Fitting a nanobody to an FKBP domain of mouse FKBP10

A site built largely from loops poses a mixed chemical problem. Its hydrophobic side chains need to be covered, while its exposed backbone groups need hydrogen-bond partners to replace any water that a binder displaces. The target here, an FKBP-type domain of the mouse peptidyl-prolyl cis-trans isomerase FKBP10, presents such a site, and the binder is a nanobody (VHH). Every gain, loss or lack of change described here is a computational estimate, and the structures too are modelled rather than measured.

Target sequence: GDFVRYHYNGTFEDGKKFDSSYDRSTLVAIVVGVGRLITGMDRGLMGMCVNERRRLIVPPHLGYGSIGVAGLIPPDATLYFDVVLLDVW

Starting nanobody: QVQLVESGGGVVQPGRSLRLSCAASGFTFSKTNMGWYRQAPGKQRELVASIRSDGSPTYYADSVKGRFTISRDNSKNTMYLQMNSLKPEDTAVYYCAKVELDGGGLALYVWGQGTQVTVSS

In silico complex, binder last:
Amino acid sequence: GDFVRYHYNGTFEDGKKFDSSYDRSTLVAIVVGVGRLITGMDRGLMGMCVNERRRLIVPPHLGYGSIGVAGLIPPDATLYFDVVLLDVW
Amino acid sequence: QVQLVESGGGVVQPGRSLRLSCAASGFTFSKTNMGWYRQAPGKQRELVASIRSDGSPTYYADSVKGRFTISRDNSKNTMYLQMNSLKPEDTAVYYCAKVELDGGGLALYVWGQGTQVTVSS
Repeated sequence: GDFVRYHYNGTFEDGKKFDSSYDRSTLVAIVVGVGRLITGMDRGLMGMCVNERRRLIVPPHLGYGSIGVAGLIPPDATLYFDVVLLDVW
Repeated sequence: QVQLVESGGGVVQPGRSLRLSCAASGFTFSKTNMGWYRQAPGKQRELVASIRSDGSPTYYADSVKGRFTISRDNSKNTMYLQMNSLKPEDTAVYYCAKVELDGGGLALYVWGQGTQVTVSS
């Protein structure tokens, strides 16, 4: 239920980047634990402390599943997120 | 207002070809990755093929590899799907899609209205 602000890098198992908040120069600001993120990210952000860095491994059923994200994430991909939590309110 | 308009669907016999087009407007097409999805009756929508903004294909479903080719013409803001050797199992509504990630995990899909492809004798 906490409001958080964070940066992230998302990569595949081979290290190739699929997305990054740093590339947009914009922090993510969202309420966690309420189903507004893919399940793996929602769970992985809960309990983080300010300035904590965490690496999340998100299997397909906790990520984008079989539908994927056209041009970015193929169906059934395991995703790796490197997250830095900047604020908790 | 982002708009995606599919065309080129129809009824064809097995073994024939169709070429789908997706006309895009309301965003910078040349900087945007794109994809084709399809949905058969009673089934979940599935990614068929995808392509980066630079024209490099990034994905083909196993069921269409070697038969379908995705392409784009950034000067015309148009994406294409060449579908050769069509089979009855390719029968579906085909959607072009623009997808953005937001908030570090949410996918924001923009869909066209779809074009019907029916493969039957």

Numbering runs sequentially along each chain, with no antibody scheme applied. In the starting model, binder residues N33, Y37, L47, S50, Y59, V99 and Y109 lie along the target loop from I67 to P75. The middle of CDR3 reaches further, placing L101 against target D19, Y64, V69 and L72, and L106 against target R36 and L37. Each design makes one or more swaps in the parent, meaning the best design so far, and is compared with it.

Design 1. T32N replaces a CDR1 threonine that has no lasting contact with the target. Predicted binding is essentially unchanged, and the parent is kept. The asparagine also stays clear of the target, which probably explains the indifference. Elsewhere, binder L106 loses its contact with target L37 at no evident cost.

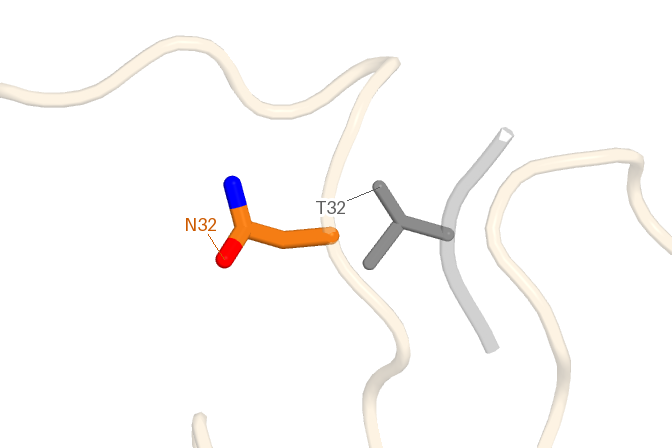
T32N is shown with the old side chain in gray and the new one in orange; target residues, blue in the close-ups, are too distant to appear here. Only one of the repeated predictions is pictured each time, with dashes for its possible hydrogen bonds; the discussion ignores those that don't recur across predictions.

Design 2. V99W puts tryptophan in place of a CDR3 valine that rests against target V69. Predicted affinity falls sharply, so the valine stays. The calculation finds no reliable placement for this binder, leaving no new contacts to read. A reasonable inference is that the indole ring is too large for the space beside the target loop.

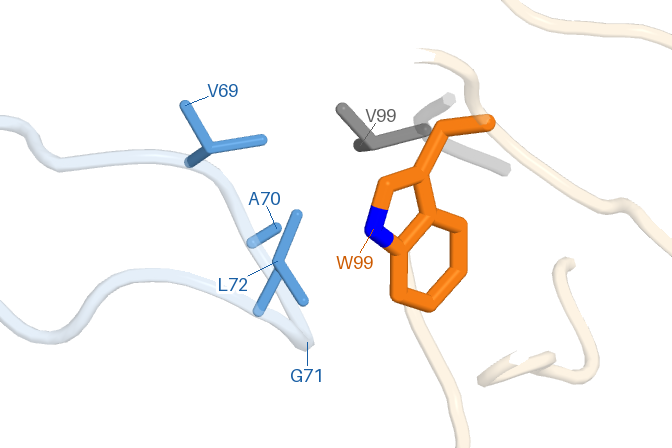
V99W is shown with target V69, A70, G71 and L72.

Design 3. S50L/Y59L changes CDR2, where S50 touches target A70 and hydrogen-bonds to the backbone of G71, and Y59 lies against target P74 and P75. The pair ranks far worse and is dropped. No dependable complex emerges. Leucine can supply neither the serine's hydroxyl nor the flat aromatic face that suits proline rings, so either swap or both could be responsible.

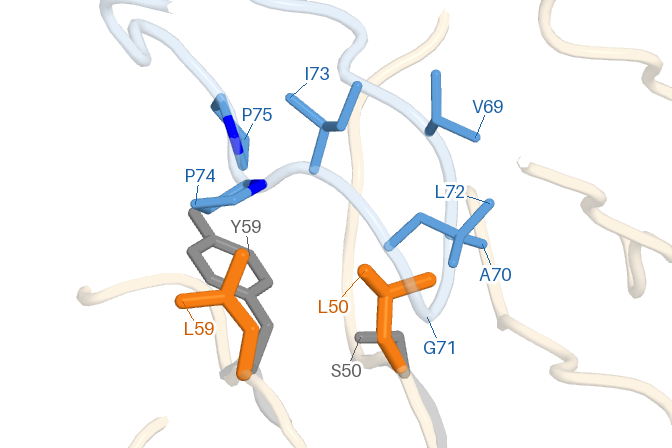
S50L/Y59L is overlaid on the parent's pose, beside target V69 through P75.

Design 4. S50A removes only the hydroxyl from the serine that meets target A70 and the G71 backbone. Predicted binding is reduced, and the parent stands. The bound geometry is uncertain, but alanine adds no bulk, so crowding is an unlikely cause. The simplest reading is that the hydrogen bond to G71 matters.

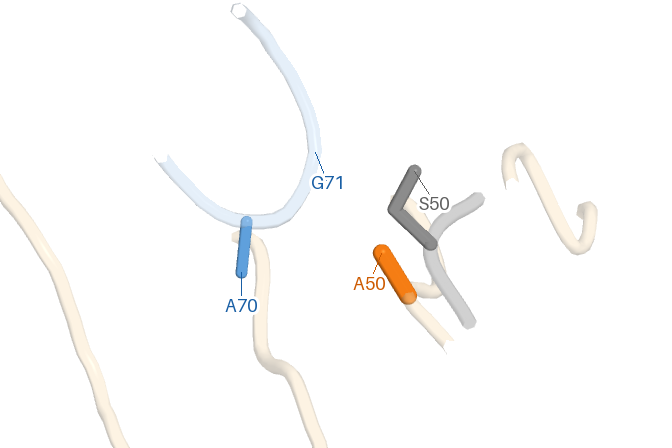
S50A is shown with target A70 and G71.

Design 5. S50L/L101N changes that same serine together with the CDR3 leucine that sits among target D19, Y64, V69 and L72. The calculation strongly disfavors the combination, which is discarded. It also fails to settle on a trustworthy pose. Besides giving up the serine's hydrogen bond, this design would put a polar amide into largely hydrophobic surroundings, although the cost of L101N cannot be separated from that of S50L.

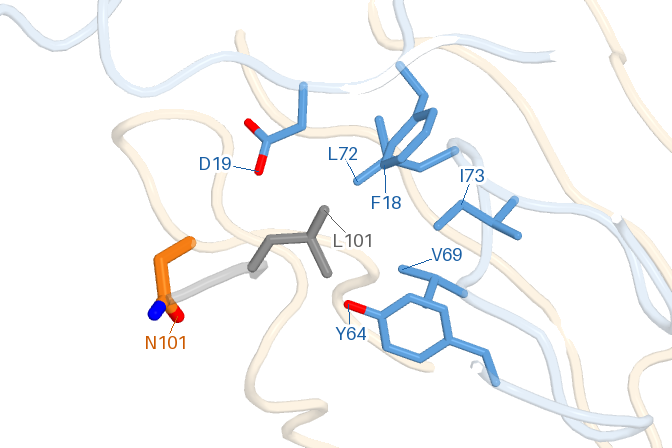
L101N is overlaid on the parent's pose, among target F18, D19, Y64, V69, L72 and I73.

Design 6. Y109L replaces a CDR3 tyrosine that leans on target I67 and hydrogen-bonds to the backbone of G68. There is a large fall in predicted affinity, and the tyrosine is retained. The variant cannot be placed with confidence. Tyrosine probably does a double job here, covering a hydrophobic side chain while reaching a backbone group with its hydroxyl, and leucine could at most do the first.

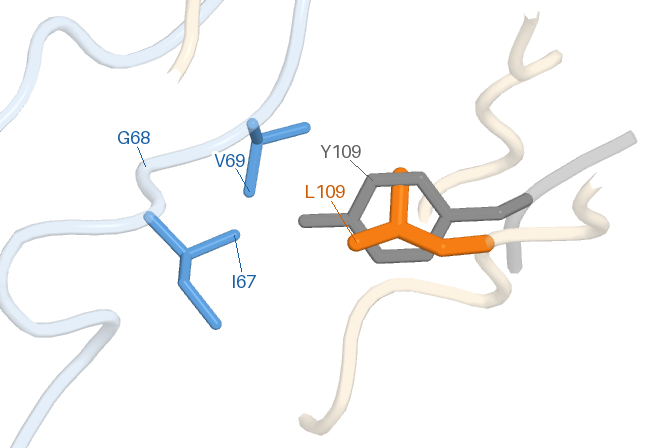
Y109L is shown with target I67, G68 and V69.

Design 7. V99F/G104R enlarges both the valine next to target V69 and a CDR3 glycine that only grazes target Y6, V28, M41 and F81. The design ranks worse, and neither swap is kept. Its pose is too uncertain to interpret. An oversized ring at position 99 would agree with design 2, but the effect of the arginine is not isolated.

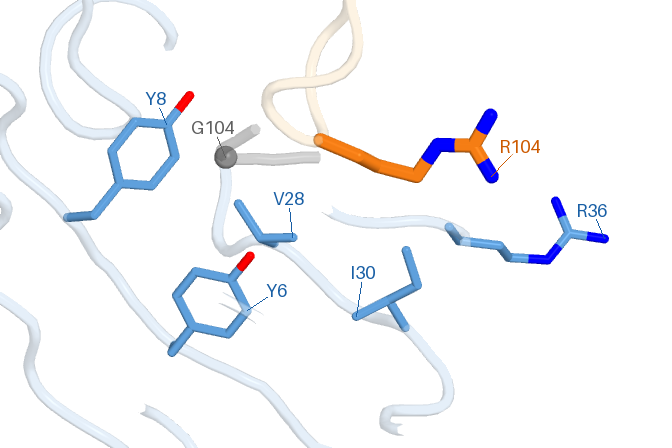
G104R is shown with target Y6, Y8, V28, I30 and R36.

Design 8. G104K/A107P changes the same lightly engaged glycine and a CDR3 alanine that touches target Y64. Predicted affinity rises, and this design becomes the parent. K104 now lies against target I30, and P107 keeps the contact with Y64. In addition, binder V99 reaches target A70, and the backbone of binder G103 hydrogen-bonds to target R24. The lysine's methylene chain may cover hydrophobic surface that glycine leaves bare, and proline may stiffen CDR3 in a suitable shape. Because the swaps arrive together, neither can be credited alone.

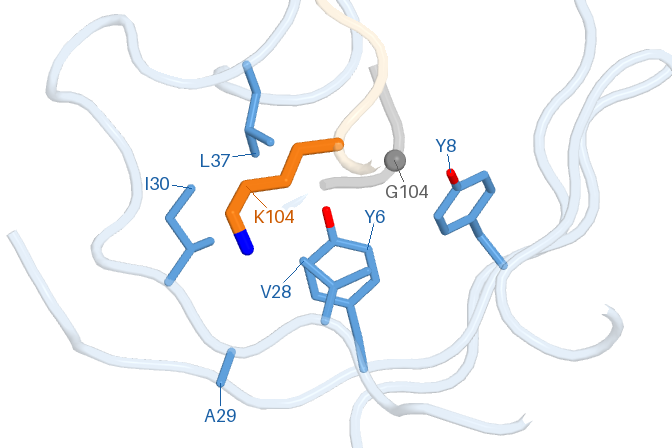
G104K is shown with target Y6, Y8, V28, A29, I30 and L37.

Design 9. N33Q/L106A lengthens a CDR1 asparagine that touches target G71 and hydrogen-bonds to its backbone, and shortens a leucine that in this parent meets target R36, L37 and I38. Predicted binding is greatly reduced, so the parent remains. Q33 keeps the hydrogen bond but loses the close packing, while A106 has no persistent target contact. Binder Y59 also loses target P74, and binder V99 loses target A70. Uncovering the hydrophobic patch at L37 and I38 is a plausible cost, and the longer amide may disturb the fit along the G71 loop as well.

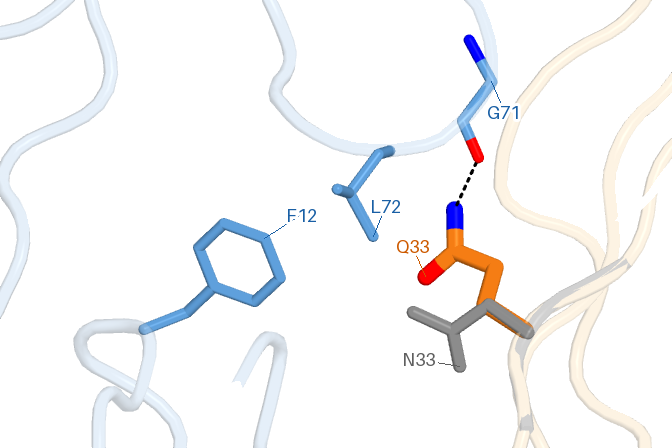
N33Q is shown with target F12, G71 and L72, with the parent overlaid on the new pose.

Design 10. G105Y adds an aromatic side chain to a CDR3 glycine whose backbone hydrogen-bonds to target Y64. The swap is disfavored by the calculation and is not carried forward. Y105 touches target I30, but the bond to Y64 is gone. So are the links from binder V99, L101 and G103 to target A70, D19 and R24, respectively. Glycine seems to permit a CDR3 shape that supports these neighbors, and the new ring contact does not make up for them.

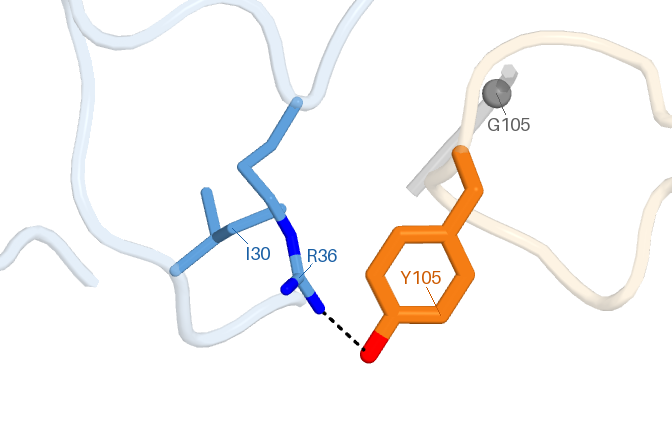
G105Y is shown with target I30 and R36, with the parent overlaid on the new pose.

Design 11. V99Y/Y109S adds a ring where valine meets target V69 and A70, and removes the ring that covers target I67 and carries a hydroxyl to the G68 backbone. This ranks far worse than the parent and is set aside. No credible bound arrangement is found. Crowding at position 99 and lost reach at position 109 would both fit the earlier single swaps, since serine is probably too short to put its hydroxyl where tyrosine does.

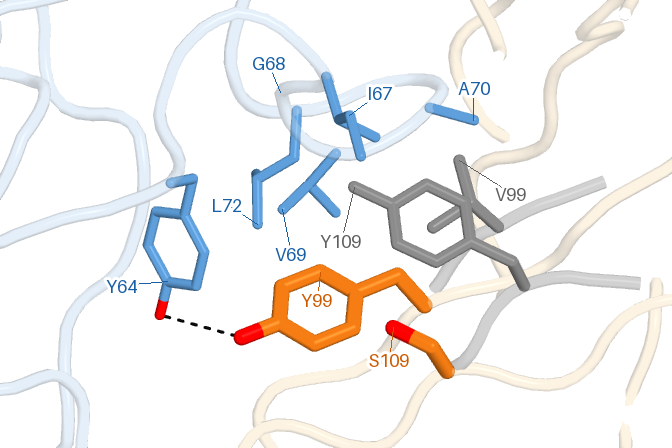
V99Y/Y109S is shown with target Y64, I67, G68, V69, A70 and L72.

Design 12. T58L/G105Y alters a CDR2 threonine that just brushes target G71, along with the glycine bonded through its backbone to target Y64. Predicted affinity falls steeply, and the parent is kept. The model gives no reliable pose. G105Y is already unfavorable alone, and the larger loss suggests that T58L adds a penalty in this background, though the threonine's faint contact does not explain why.

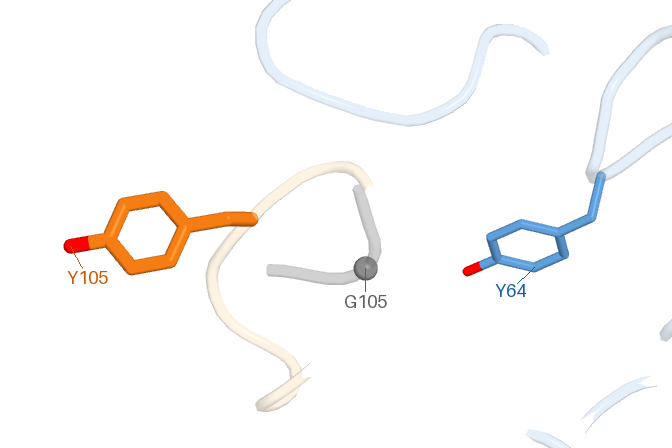
G105Y is overlaid on the parent's pose, next to target Y64.

Design 13. N33F/V99F places phenylalanine at the asparagine bonded to the target G71 backbone and at the valine touching target V69 and A70. The pair is heavily disfavored by the calculation and is dropped. How it would sit on the target is unresolved. Phenylalanine cannot make the amide's hydrogen bond, and every aromatic residue tried at position 99 has appeared in a worse design, so both swaps are suspect.

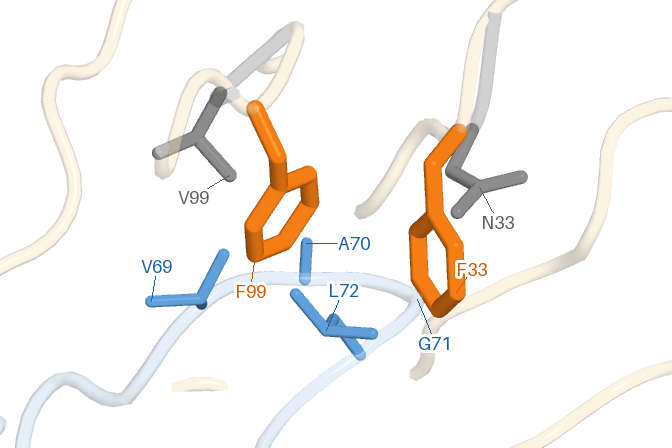
N33F/V99F is overlaid on the parent's pose, beside target V69, A70, G71 and L72.

Design 14. L108K gives a positive charge to a CDR3 position where leucine makes no consistent contact with the target. Predicted binding is improved, and L108K joins G104K/A107P in the parent. The lysine makes no consistent contact either, so the interface does not explain the gain. One possibility is that a charged side chain suits a position facing solvent better than a hydrophobic one.

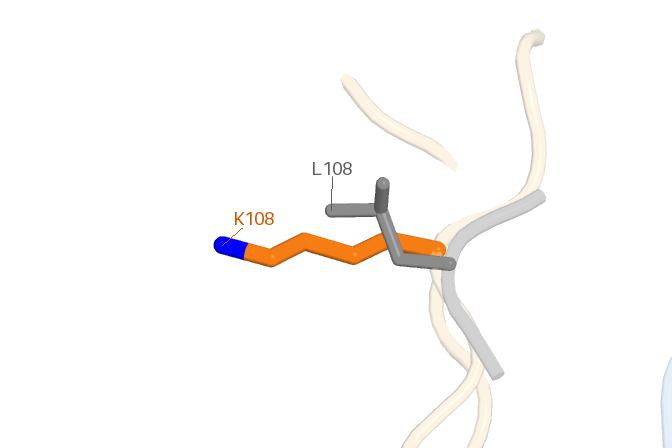
L108K is shown with no target residue near enough to be drawn.

Design 15. G103D replaces the CDR3 glycine whose backbone hydrogen-bonds to target R24. The design ranks better and becomes the parent. D103 preserves that bond and also rests against R24, while binder L101 gains a contact with target F18. A carboxylate near an arginine should be electrostatically favorable, although the modelled contacts do not establish a salt bridge. The added packing may contribute too.

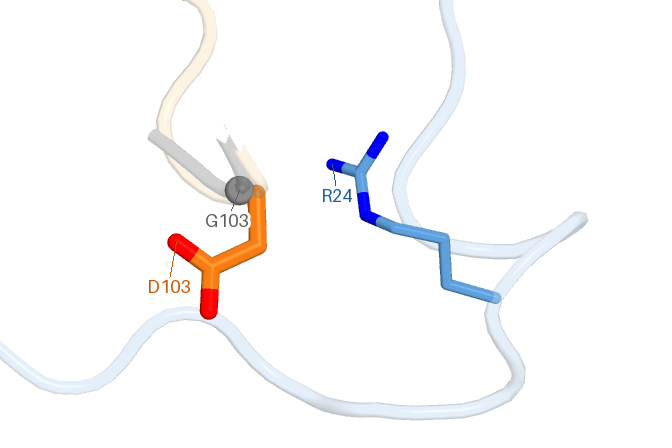
G103D is shown with target R24.

Design 16. L106F exchanges the leucine, which in this parent contacts target L37 and I38, for an aromatic residue. Predicted affinity falls, and the leucine stays. F106 touches target R36 and L37 but no longer reaches I38. Taken with the alanine in design 9, this suggests that the patch favors the size and branched shape of leucine over either a smaller group or a flat ring.

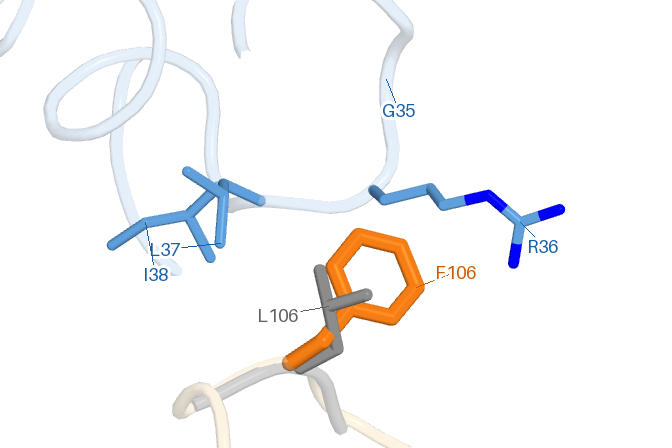
L106F is shown with target G35, R36, L37 and I38.

The best design overall is design 15, which carries G103D/G104K/A107P/L108K, all in CDR3. It ranks far better than the starting nanobody, and its interface is predicted with confidence.

Final nanobody: QVQLVESGGGVVQPGRSLRLSCAASGFTFSKTNMGWYRQAPGKQRELVASIRSDGSPTYYADSVKGRFTISRDNSKNTMYLQMNSLKPEDTAVYYCAKVELDDKGLPKYVWGQGTQVTVSS

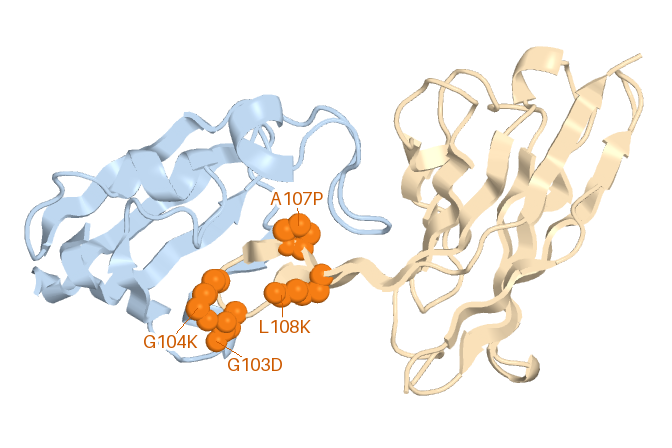
The final complex is shown with the target in pale blue, the binder in pale orange and the side chains of G103D/G104K/A107P/L108K as orange spheres.

Along the target loop from I67 to P75, the predictions favor polar groups placed to meet the backbone, surrounded by close hydrophobic packing. Binder N33 and S50 bond to target G71, binder Y109 bonds to target G68 while covering I67, and a compact valine at binder position 99 fits against target V69 and A70. Binder Y59 covers the target prolines P74 and P75. Framework residues Y37, L47 and W111 also contact this loop in the final model, though no swap tests them.

In the middle of CDR3, the predictions favor leucine at 101 among target F18, Y64, V69 and L72, glycine at 105 for its backbone bond to target Y64, and leucine at 106 against target L37 and I38. They also favor aspartate at 103 beside target R24, the pairing of K104 over target V28 and I30 with P107 against target Y64, and lysine at the noncontacting position 108. They argue against aromatic bulk at binder positions 99, 105 and 106, and against giving up the hydrogen-bonding side chains at 50 and 109. Replacements at 33, 58, 59 and 101 appear only in disfavored pairs, so the case against each of those is less certain.